The target was the transcriptional regulator SarA/SarZ/Rot-like helix-turn-helix domain-containing protein of Mammaliicoccus sciuri.

Target sequence: MKVEEFIEYELHRKIFLTPIKDNYQLTRDELLLLGIFQKFDYINEVYLTDFIYLANKYQLHYTKPLKSLASKNFFKKKRLIEDERTVILYDINYRKINDIFNHINSEIFN

Starting nanobody (VHH), numbered sequentially along the chain: QVQLVESGGGLVQAGGSLRLSCAASGSISLAREVGWYRQAPGKQRELVAAIDLFEDPFYADSVKGRFTLSRDNAKNTVYLQMNSLKPEDTAVYYCNVDHHRDYWGQGTQVTVSS

Modelled complex:
């Protein structure tokens, strides 16, 4: 990617993000984290530390948007009984994520 | 680097109360987890109470209903209110902050006499 292509993407970013926020109540940071969930390829349980590692690899803000996505029922979280320091993201609603991405592609990006 | 300083430990009779404080040298508002561990003589360090990035508190079964974890992000301080103390609560209590790595305080002694 050349810098000019990146600049053009950034200049048009709000044109795409405004209708996403309006229609799905998702911020940019939340949308990006949904993309991170898809990188786990439908795995039912994801270690929180693995999710954070991948989000950090892309330098994403994750604390507030991850809490917000949990409150929107995109996933649940639990501590392991045998190791209470370990937090697992489970019941990840991949169908909801995929449906939202498909609707964004057809209605906004077409 | 985050430095953690505990205070508020001491000797208390069974049924009494103590409030532990942990002052952090930097912001703790974005930490994956903040909380308290304890270690009794001859035992492994165990998690007592924690609050994760979802702001959901966790309490070990042995302290549930008696201990309350809280934090003041403006002061970068974590508190543990310990009520109805039992001799079994006697331990060194350690503050923990997990933010890219674990940070630990030096510990504060809590001794509950019968």
């Amino acid at each position: 990617m050349k810098v000019e292509e990146f600049i053009e993407y950034e200049l048009h970013r709000k044109i795409f993000l405004t209708p996403i926020k309006d229609n799905y109540q998702l911020t940019r940071d939340e949308l990006l984290l949904l993309g991170i969930f898809q990188k786990f390829d439908y795995i039912n349980e994801v270690y929180l530390t693995d999710f954070i590692y991948l989000a950090n690899k892309y330098q994403l803000h994750y604390t507030k948007p991850l809490k917000s996505l949990a409150s929107k029922n995109f996933f649940k979280k639990k501590r392991l009984i045998e190791d209470e320091r370990t937090v697992i993201l489970y019941d990840i609603n991949y169908r909801k994520i995929n449906d939202i991405f498909n609707h964004i592609n057809s209605e906004i990006f077409n | 680097q985050v430095q953690l300083v505990e205070s508020g430990g001491g000797l208390v009779q069974a049924g009494g109360s103590l409030r532990l404080s942990c002052a952090a040298s930097g912001s703790i508002s974005l930490a994956r987890e903040v909380g308290w561990y304890r270690q009794a003589p001859g035992k492994q360090r165990e998690l007592v109470a924690a609050i994760d990035l979802f702001e959901d508190p966790f309490y070990a079964d042995s302290v549930k209903g008696r201990f309350t974890l809280s934090r003041d992000n403006a002061k970068n301080t974590v508190y543990l209110q310990m009520n109805s103390l039992k001799p079994e609560d006697t331990a060194v209590y350690y503050c923990n902050v997990d933010h890219h790595r674990d940070y630990w305080g030096q510990g504060t002694q809590v001794t509950v006499s019968s």

All structures and outcomes below are model predictions, and experiments might show different effects on binding.

## Candidate 1

E33->N/L53->I/E55->D/F58->V, covering one CDR1 and three CDR2 positions of the binder, was inferior by the score to the starting design, which remained the baseline. Neither sequence could be placed reliably on the target, so there were no contacts to explain the difference.

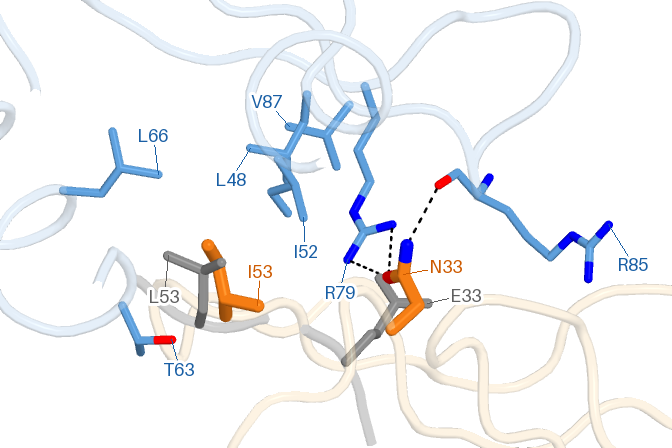
L53->I and E33->N are shown near target L48, T63, L66 and R85, with old side chains in gray, new ones in orange and target residues in blue. The close-ups each come from a single predicted structure, whose polar contacts are dashed; the text follows the consensus of the predictions, so the two can differ.

## Candidate 2

A31->E in CDR1 was predicted to be advantageous and became the baseline. The binder now adopted a defined pose, in which E31 grazed T63 on a target helix. Glutamate offers reach and hydrogen-bond acceptors that alanine lacks, which may suit a threonine neighbor, although so light a contact hardly explained the gain.

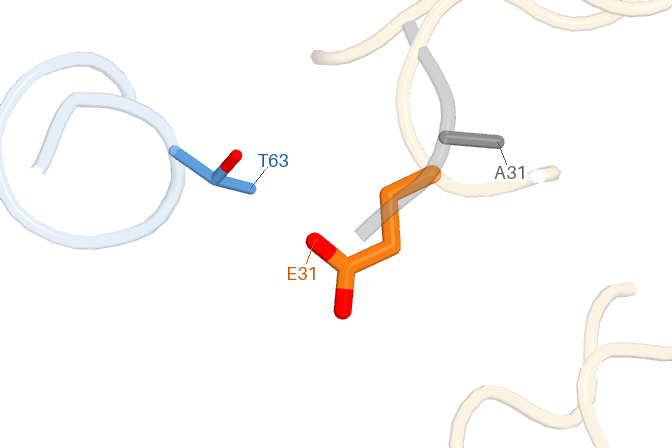
A31->E is shown beside target T63.

## Candidate 3

The single CDR3 mutation H100->Q was predicted to be strongly damaging and was discarded. H100 had made no persistent contact with the target, yet with glutamine the pose became uncertain. The contacts offered no explanation.

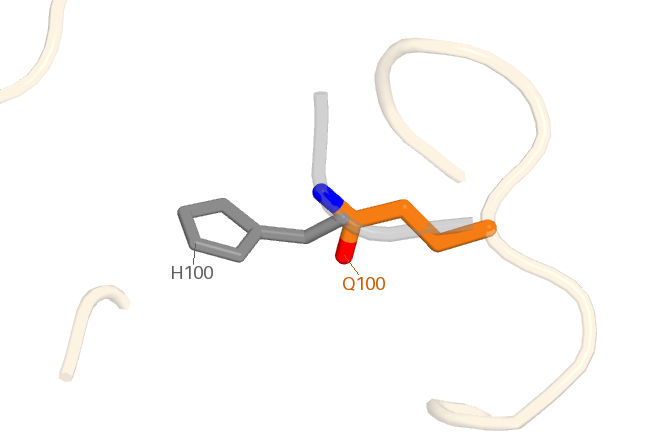
H100->Q is overlaid on the earlier design's pose, with no target residue near enough to be drawn.

## Candidate 4

By the score, E31->K/D56->E/F58->M/V97->T was far inferior, and the baseline stood. No reliable pose remained. In CDR2, D56 had formed a salt bridge with target K77 and a backbone hydrogen bond to R79, while F58 had rested against target R79 and E84. E31 and CDR3 residue V97 had only brushed target T63 and R85, respectively. Lengthening the acid, removing the ring or reversing the charge at position 31 could each have contributed.

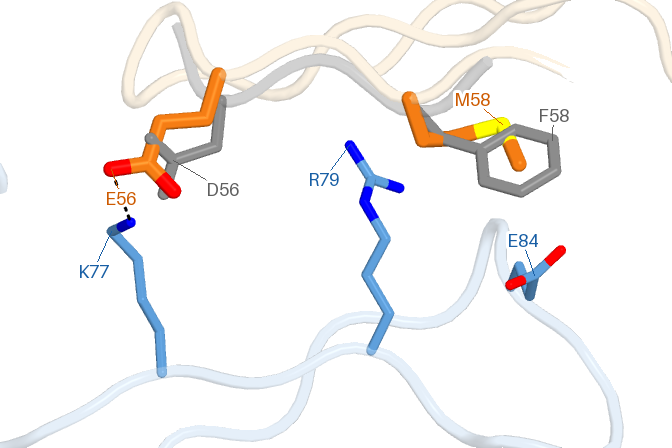
D56->E and F58->M are shown with target K77, R79 and E84.

## Candidate 5

E33->T/L53->I/F58->W/H100->Q was superior by the score, and all four mutations were carried forward. W58 preserved the packing against target R79 and E84 and added a hydrogen bond to E84, something an indole NH can donate and a phenyl ring cannot. I53 kept the leucine's contacts with target Y62, T63 and L66 and also reached L48. T33 still lay against target R85, without the former salt bridge.

Elsewhere, binder D52 gained a salt bridge with target K77, and E31 a backbone hydrogen bond to target Y62, while a few packing contacts lapsed. No single mutation could be credited. Q100 made no lasting contact, and its presence here suggested that its earlier cost depended on the surrounding sequence.

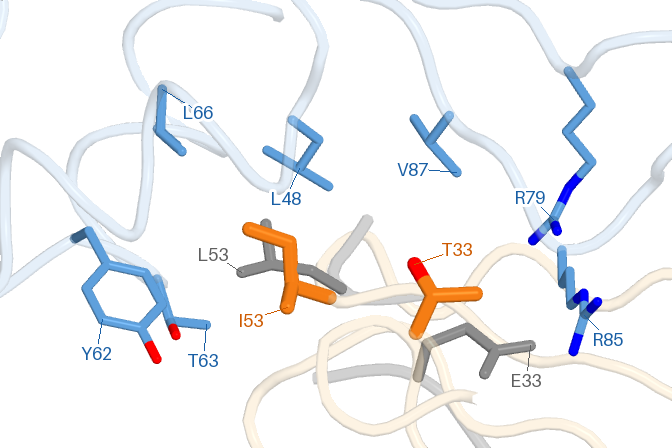
L53->I and E33->T are shown with target L48, Y62, T63, L66 and R85.

## Candidate 6

E55->D/W58->V/R101->P was predicted to be tolerated, scoring about level with the baseline, and was not adopted. In CDR2, D55 formed a salt bridge with target K67, which E55 had only skimmed. V58 still packed against target R79 and E84 but could not supply the hydrogen bond. In CDR3, proline gave up R101's salt bridge with target D83, hydrogen bond to T86 and packing on R85, but also removed a positive charge from beside R85. Binder D102 then paired with that arginine. Gains and losses may have offset each other.

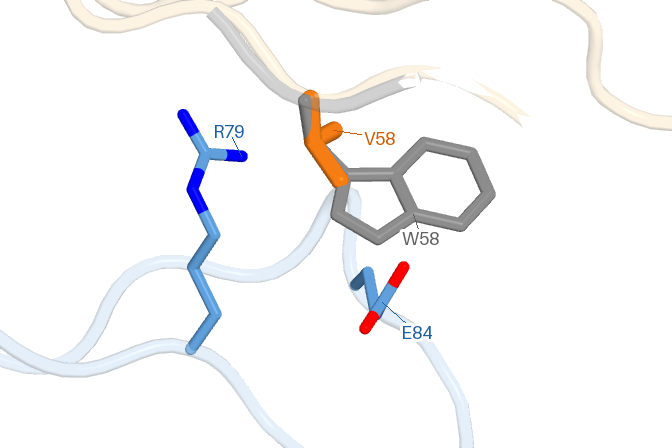
W58->V is shown with target R79 and E84.

## Candidate 7

A50->P/D98->H/H99->D was predicted to be advantageous and replaced the baseline. CDR2 residue A50 had lightly touched target R79 and E84, whereas P50 packed against R85. In CDR3, H98 retained the aspartate's contact with target T49 and added R85, and D99 came just within reach of T49, where H99 had had no steady partner.

Framework residue L47 also settled against target R85, and binder R32 hydrogen-bonded to target Y62. R101 lost both its salt bridge to target D83 and its like-charge approach to R85. Closer enclosure of R85 was a plausible source of the joint benefit.

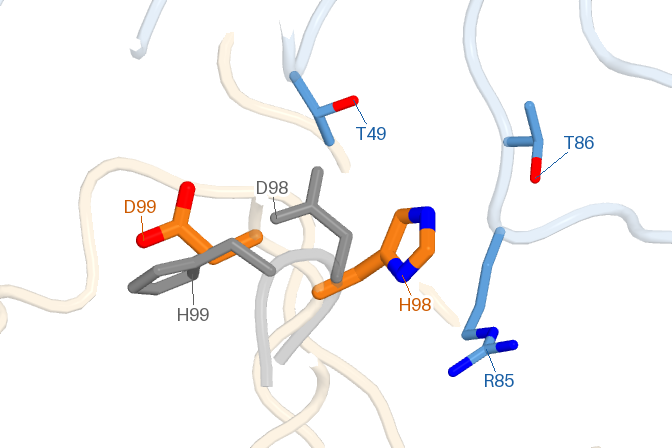
D98->H and H99->D are shown with target T49, R85 and T86.

## Candidate 8

W58->K/Q100->H proved far inferior by the score and was set aside. K58 formed a salt bridge with target E84 but lost the tryptophan's packing on R79. Q100 had by now acquired a hydrogen bond to target D50 and packing on Y53; histidine kept both and added T49, which binder H98 ceased to contact. Binder D52 also left target V87. Replacing a broad ring with a positive charge near target R79 may have cost more than the ion pair returned, although the two mutations were not separated.

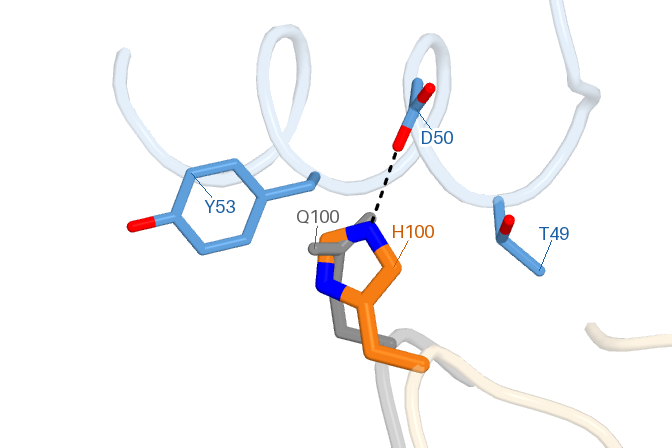
Q100->H is shown with target T49, D50 and Y53.

## Candidate 9

I51->Q in CDR2 was predicted to be severely damaging and was not kept. Isoleucine had made only a marginal contact with target R79, and glutamine made no steady one. The larger changes lay elsewhere: binder D52 lost its salt bridge with target K77, E31 its backbone hydrogen bond to target Y62, and Y37 its packing on target R85. New contacts from binder F54 to target L48 and V87 did not compensate. Position 51 usually faces the nanobody core, so a polar residue may have unsettled the base of CDR2.

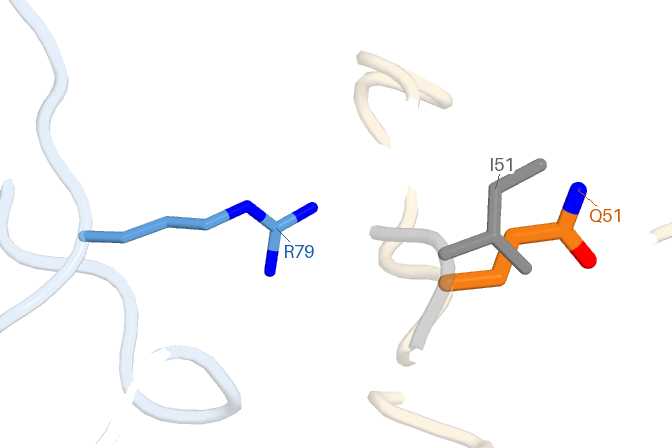
I51->Q is shown beside target R79.

## Candidate 10

The score placed F54->D/E55->Y/N96->Q/D99->S far below the baseline, which was retained. The binder no longer docked convincingly. F54 in CDR2 had nestled among target L66, K67, F75, K77 and L89, a site of hydrophobic side chains and lysine stems poorly suited to a small, charged aspartate. That substitution was the likeliest cause, but N96 in CDR3 had also hydrogen-bonded to target R85. E55 and D99 had had only glancing contacts with target K67 and T49, respectively.

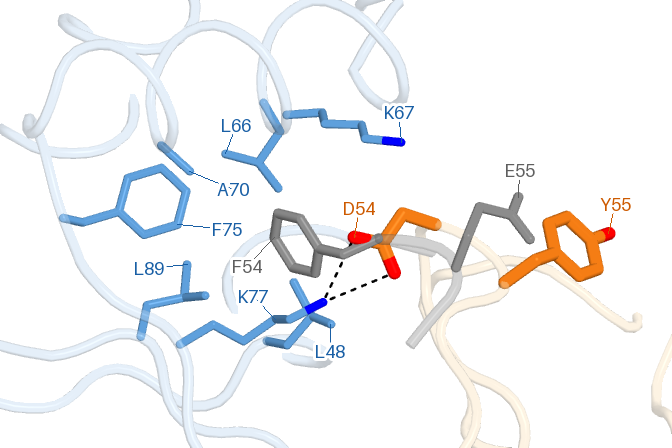
F54->D and E55->Y are shown with target L66, K67, F75, K77 and L89.

## Candidate 11

R32->K/P50->W/I51->W was predicted to be highly damaging, leaving the baseline unchanged. The model found no dependable pose. R32 in CDR1 had packed on target I52 and hydrogen-bonded to Y62, interactions that the shorter lysine might not reproduce. P50 had sat against target R85, with I51 at the fringe of R79. Two adjacent tryptophans may have been too bulky for the base of CDR2.

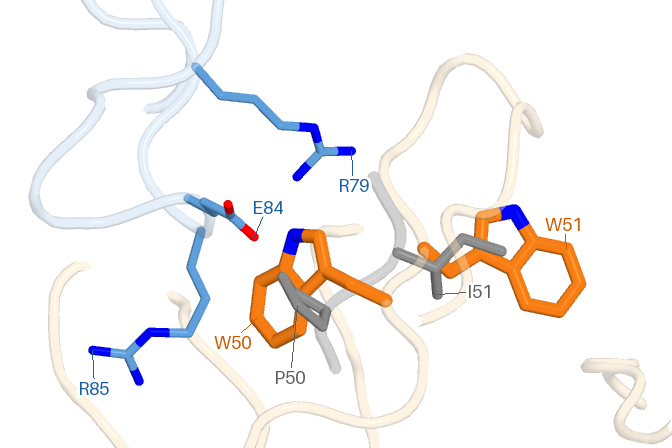
P50->W and I51->W are shown with target R79, E84 and R85.

## Candidate 12

With E55->D/R101->P, the binder was superior by the score, and both mutations entered the baseline. D55 again turned a faint contact with target K67 into a salt bridge, suggesting that the shorter acid positioned its charge better. Neither residue at position 101 had a steady target contact. Binder D52 gained packing on target R79 and Q100 a hydrogen bond to target T49, while N96 lost its hydrogen bond to target R85 and two packing contacts disappeared.

Unlike candidate 6, this one retained W58, and R101 had no target contacts left to forfeit. Either difference could have accounted for the better result.

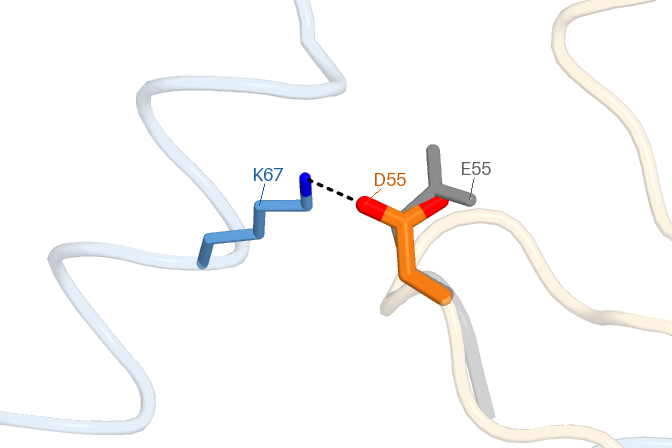
E55->D is shown beside target K67.

## Candidate 13

S29->N/I51->G/P57->F/H98->Y was markedly inferior by the score and was dropped. Y98 kept the histidine's packing on target T49 and R85 and added a hydrogen bond to T86. N29 and F57 lost their predecessors' light contacts with target Y62 and R79, respectively, while G51 stayed marginally in touch with R79. Despite some new packing elsewhere, binder R32 left target I52 and T33 left target R85. As in candidate 9, replacing I51 coincided with loss of the salt bridge from binder D52 to target K77, consistent with a role in supporting CDR2.

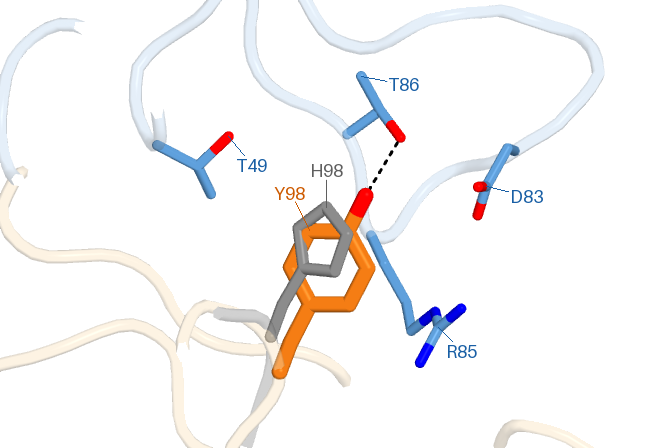
H98->Y is shown with target T49, D83, R85 and T86.

## Candidate 14

T33->D/D102->T was predicted to be strongly damaging, and the baseline was kept. The pair moved an acid from CDR3 to CDR1. Where T33 had simply packed on target R85, D33 made a salt bridge and a backbone hydrogen bond, while T102 lost the aspartate's salt bridge to the same arginine. Although a few contacts formed elsewhere, binder E31 lost its hydrogen bonds to target Y62 and T63 and its packing on Y62. Engaging R85 from position 33 may have pulled CDR1 away from those residues.

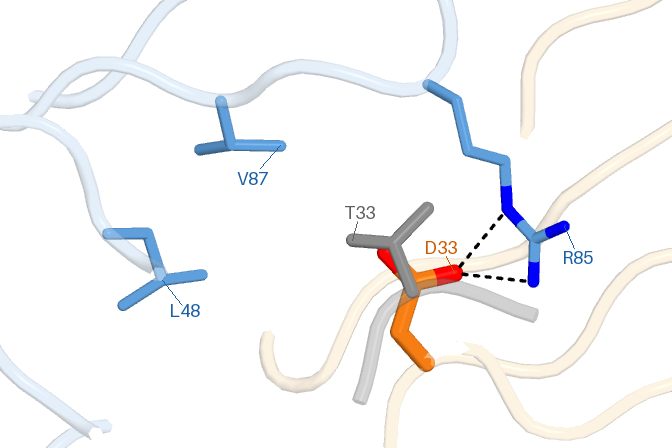
T33->D is shown with target L48, R85 and V87.

## Candidate 15

For S29->F/D55->F/N96->L/D102->Y, the score was far inferior, and none of the mutations was retained. The pose became unreliable. Aromatic residues replaced two acids that had formed salt bridges, D55 with target K67 and D102 with target R85. S29 and N96 had been only peripheral to target Y62 and R85, respectively. Added hydrophobic bulk was apparently no substitute for charge pairing.

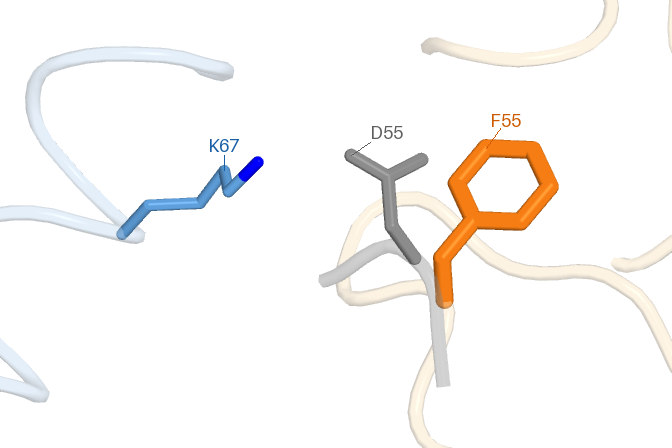
D55->F is shown beside target K67.

## Candidate 16

D56->I/P57->S/W58->Y, three consecutive mutations in CDR2, was predicted to be very damaging and was rejected. No credible placement was obtained. D56 had packed and ion-paired with target K77 and made a backbone hydrogen bond to R79, P57 had brushed R79, and W58 had packed on and hydrogen-bonded to target E84. Isoleucine could not maintain the salt bridge, and serine may have loosened the backbone, but the individual effects were unresolved.

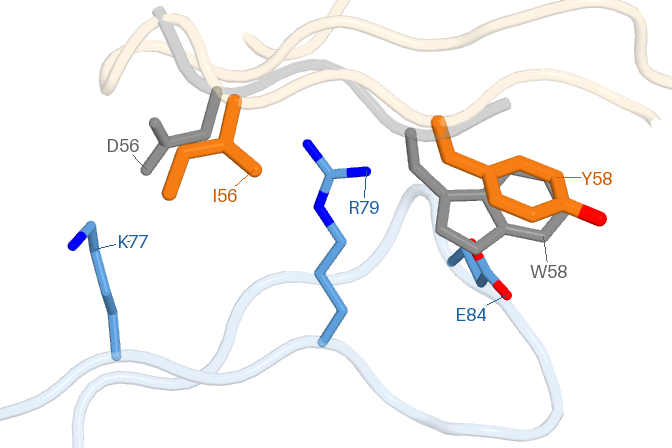
D56->I and W58->Y are shown with target K77, R79 and E84.

## Candidate 17

D52->F/D99->E was far inferior by the score and did not displace the baseline. The binding orientation was again uncertain. D52 in CDR2 had formed salt bridges with both K77 and R79 on a target strand, whereas D99 in CDR3 had scarcely reached target T49. Placing a bulky, uncharged ring against two basic residues seemed a more probable cause than lengthening a peripheral acid.

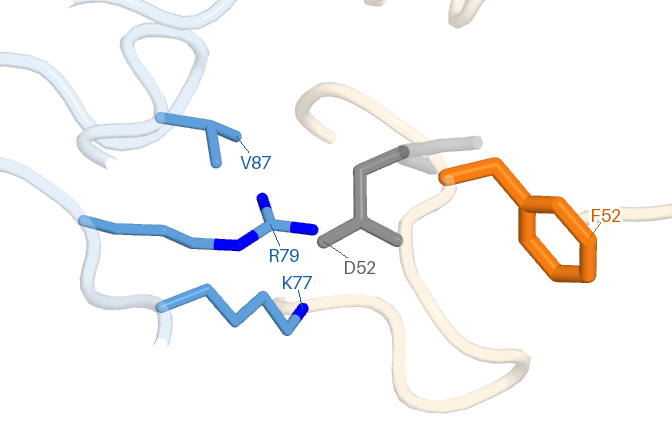
D52->F is overlaid on the earlier design's pose, with target K77, R79 and V87.

## Overall result and predicted preferences

Candidate 12 was the best design, far superior to the start by the score and with a confidently predicted interface. It carried A31->E/E33->T/A50->P/L53->I/E55->D/F58->W/D98->H/H99->D/H100->Q/R101->P.

Final sequence: QVQLVESGGGLVQAGGSLRLSCAASGSISLERTVGWYRQAPGKQRELVAPIDIFDDPWYADSVKGRFTLSRDNAKNTVYLQMNSLKPEDTAVYYCNVHDQPDYWGQGTQVTVSS

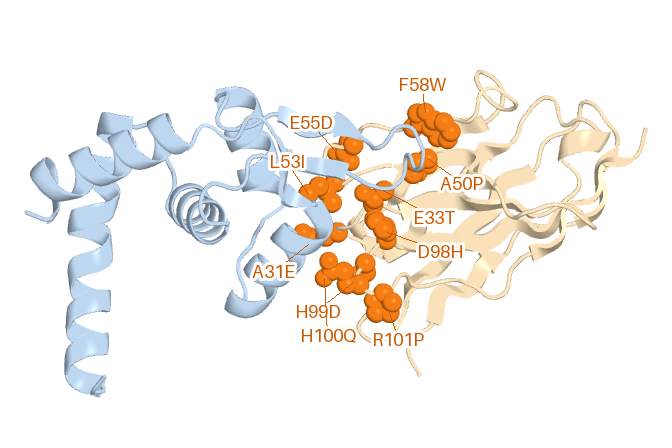
The whole final complex is shown with the target in pale blue, the binder in pale orange and side chains that differ from the start as orange spheres.

The predictions favored an acidic CDR2 built around an aromatic anchor, though most positions were tested only in combination. Short acids at binder positions 52, 55 and 56 met target K67, K77 and R79. F54 occupied the site around target L66, F75 and L89, I53 covered target L48, and W58 offered packing and a hydrogen-bond donor to target E84.

Target R85 was a second focus, surrounded by binder T33, Y37, P50 and H98 and paired with the acid D102. At the edges, polar side chains were favored: binder E31 and R32 hydrogen-bonded to target Y62, E31 also to T63, and Q100 to target T49 and D50.

The predictions argued against removing the CDR2 acids or F54, replacing I51, crowding the base of CDR2, putting lysine at position 58, and moving the acidic partner of target R85 from position 102 to 33. A new salt bridge or hydrogen bond was not enough when established contacts were lost with it.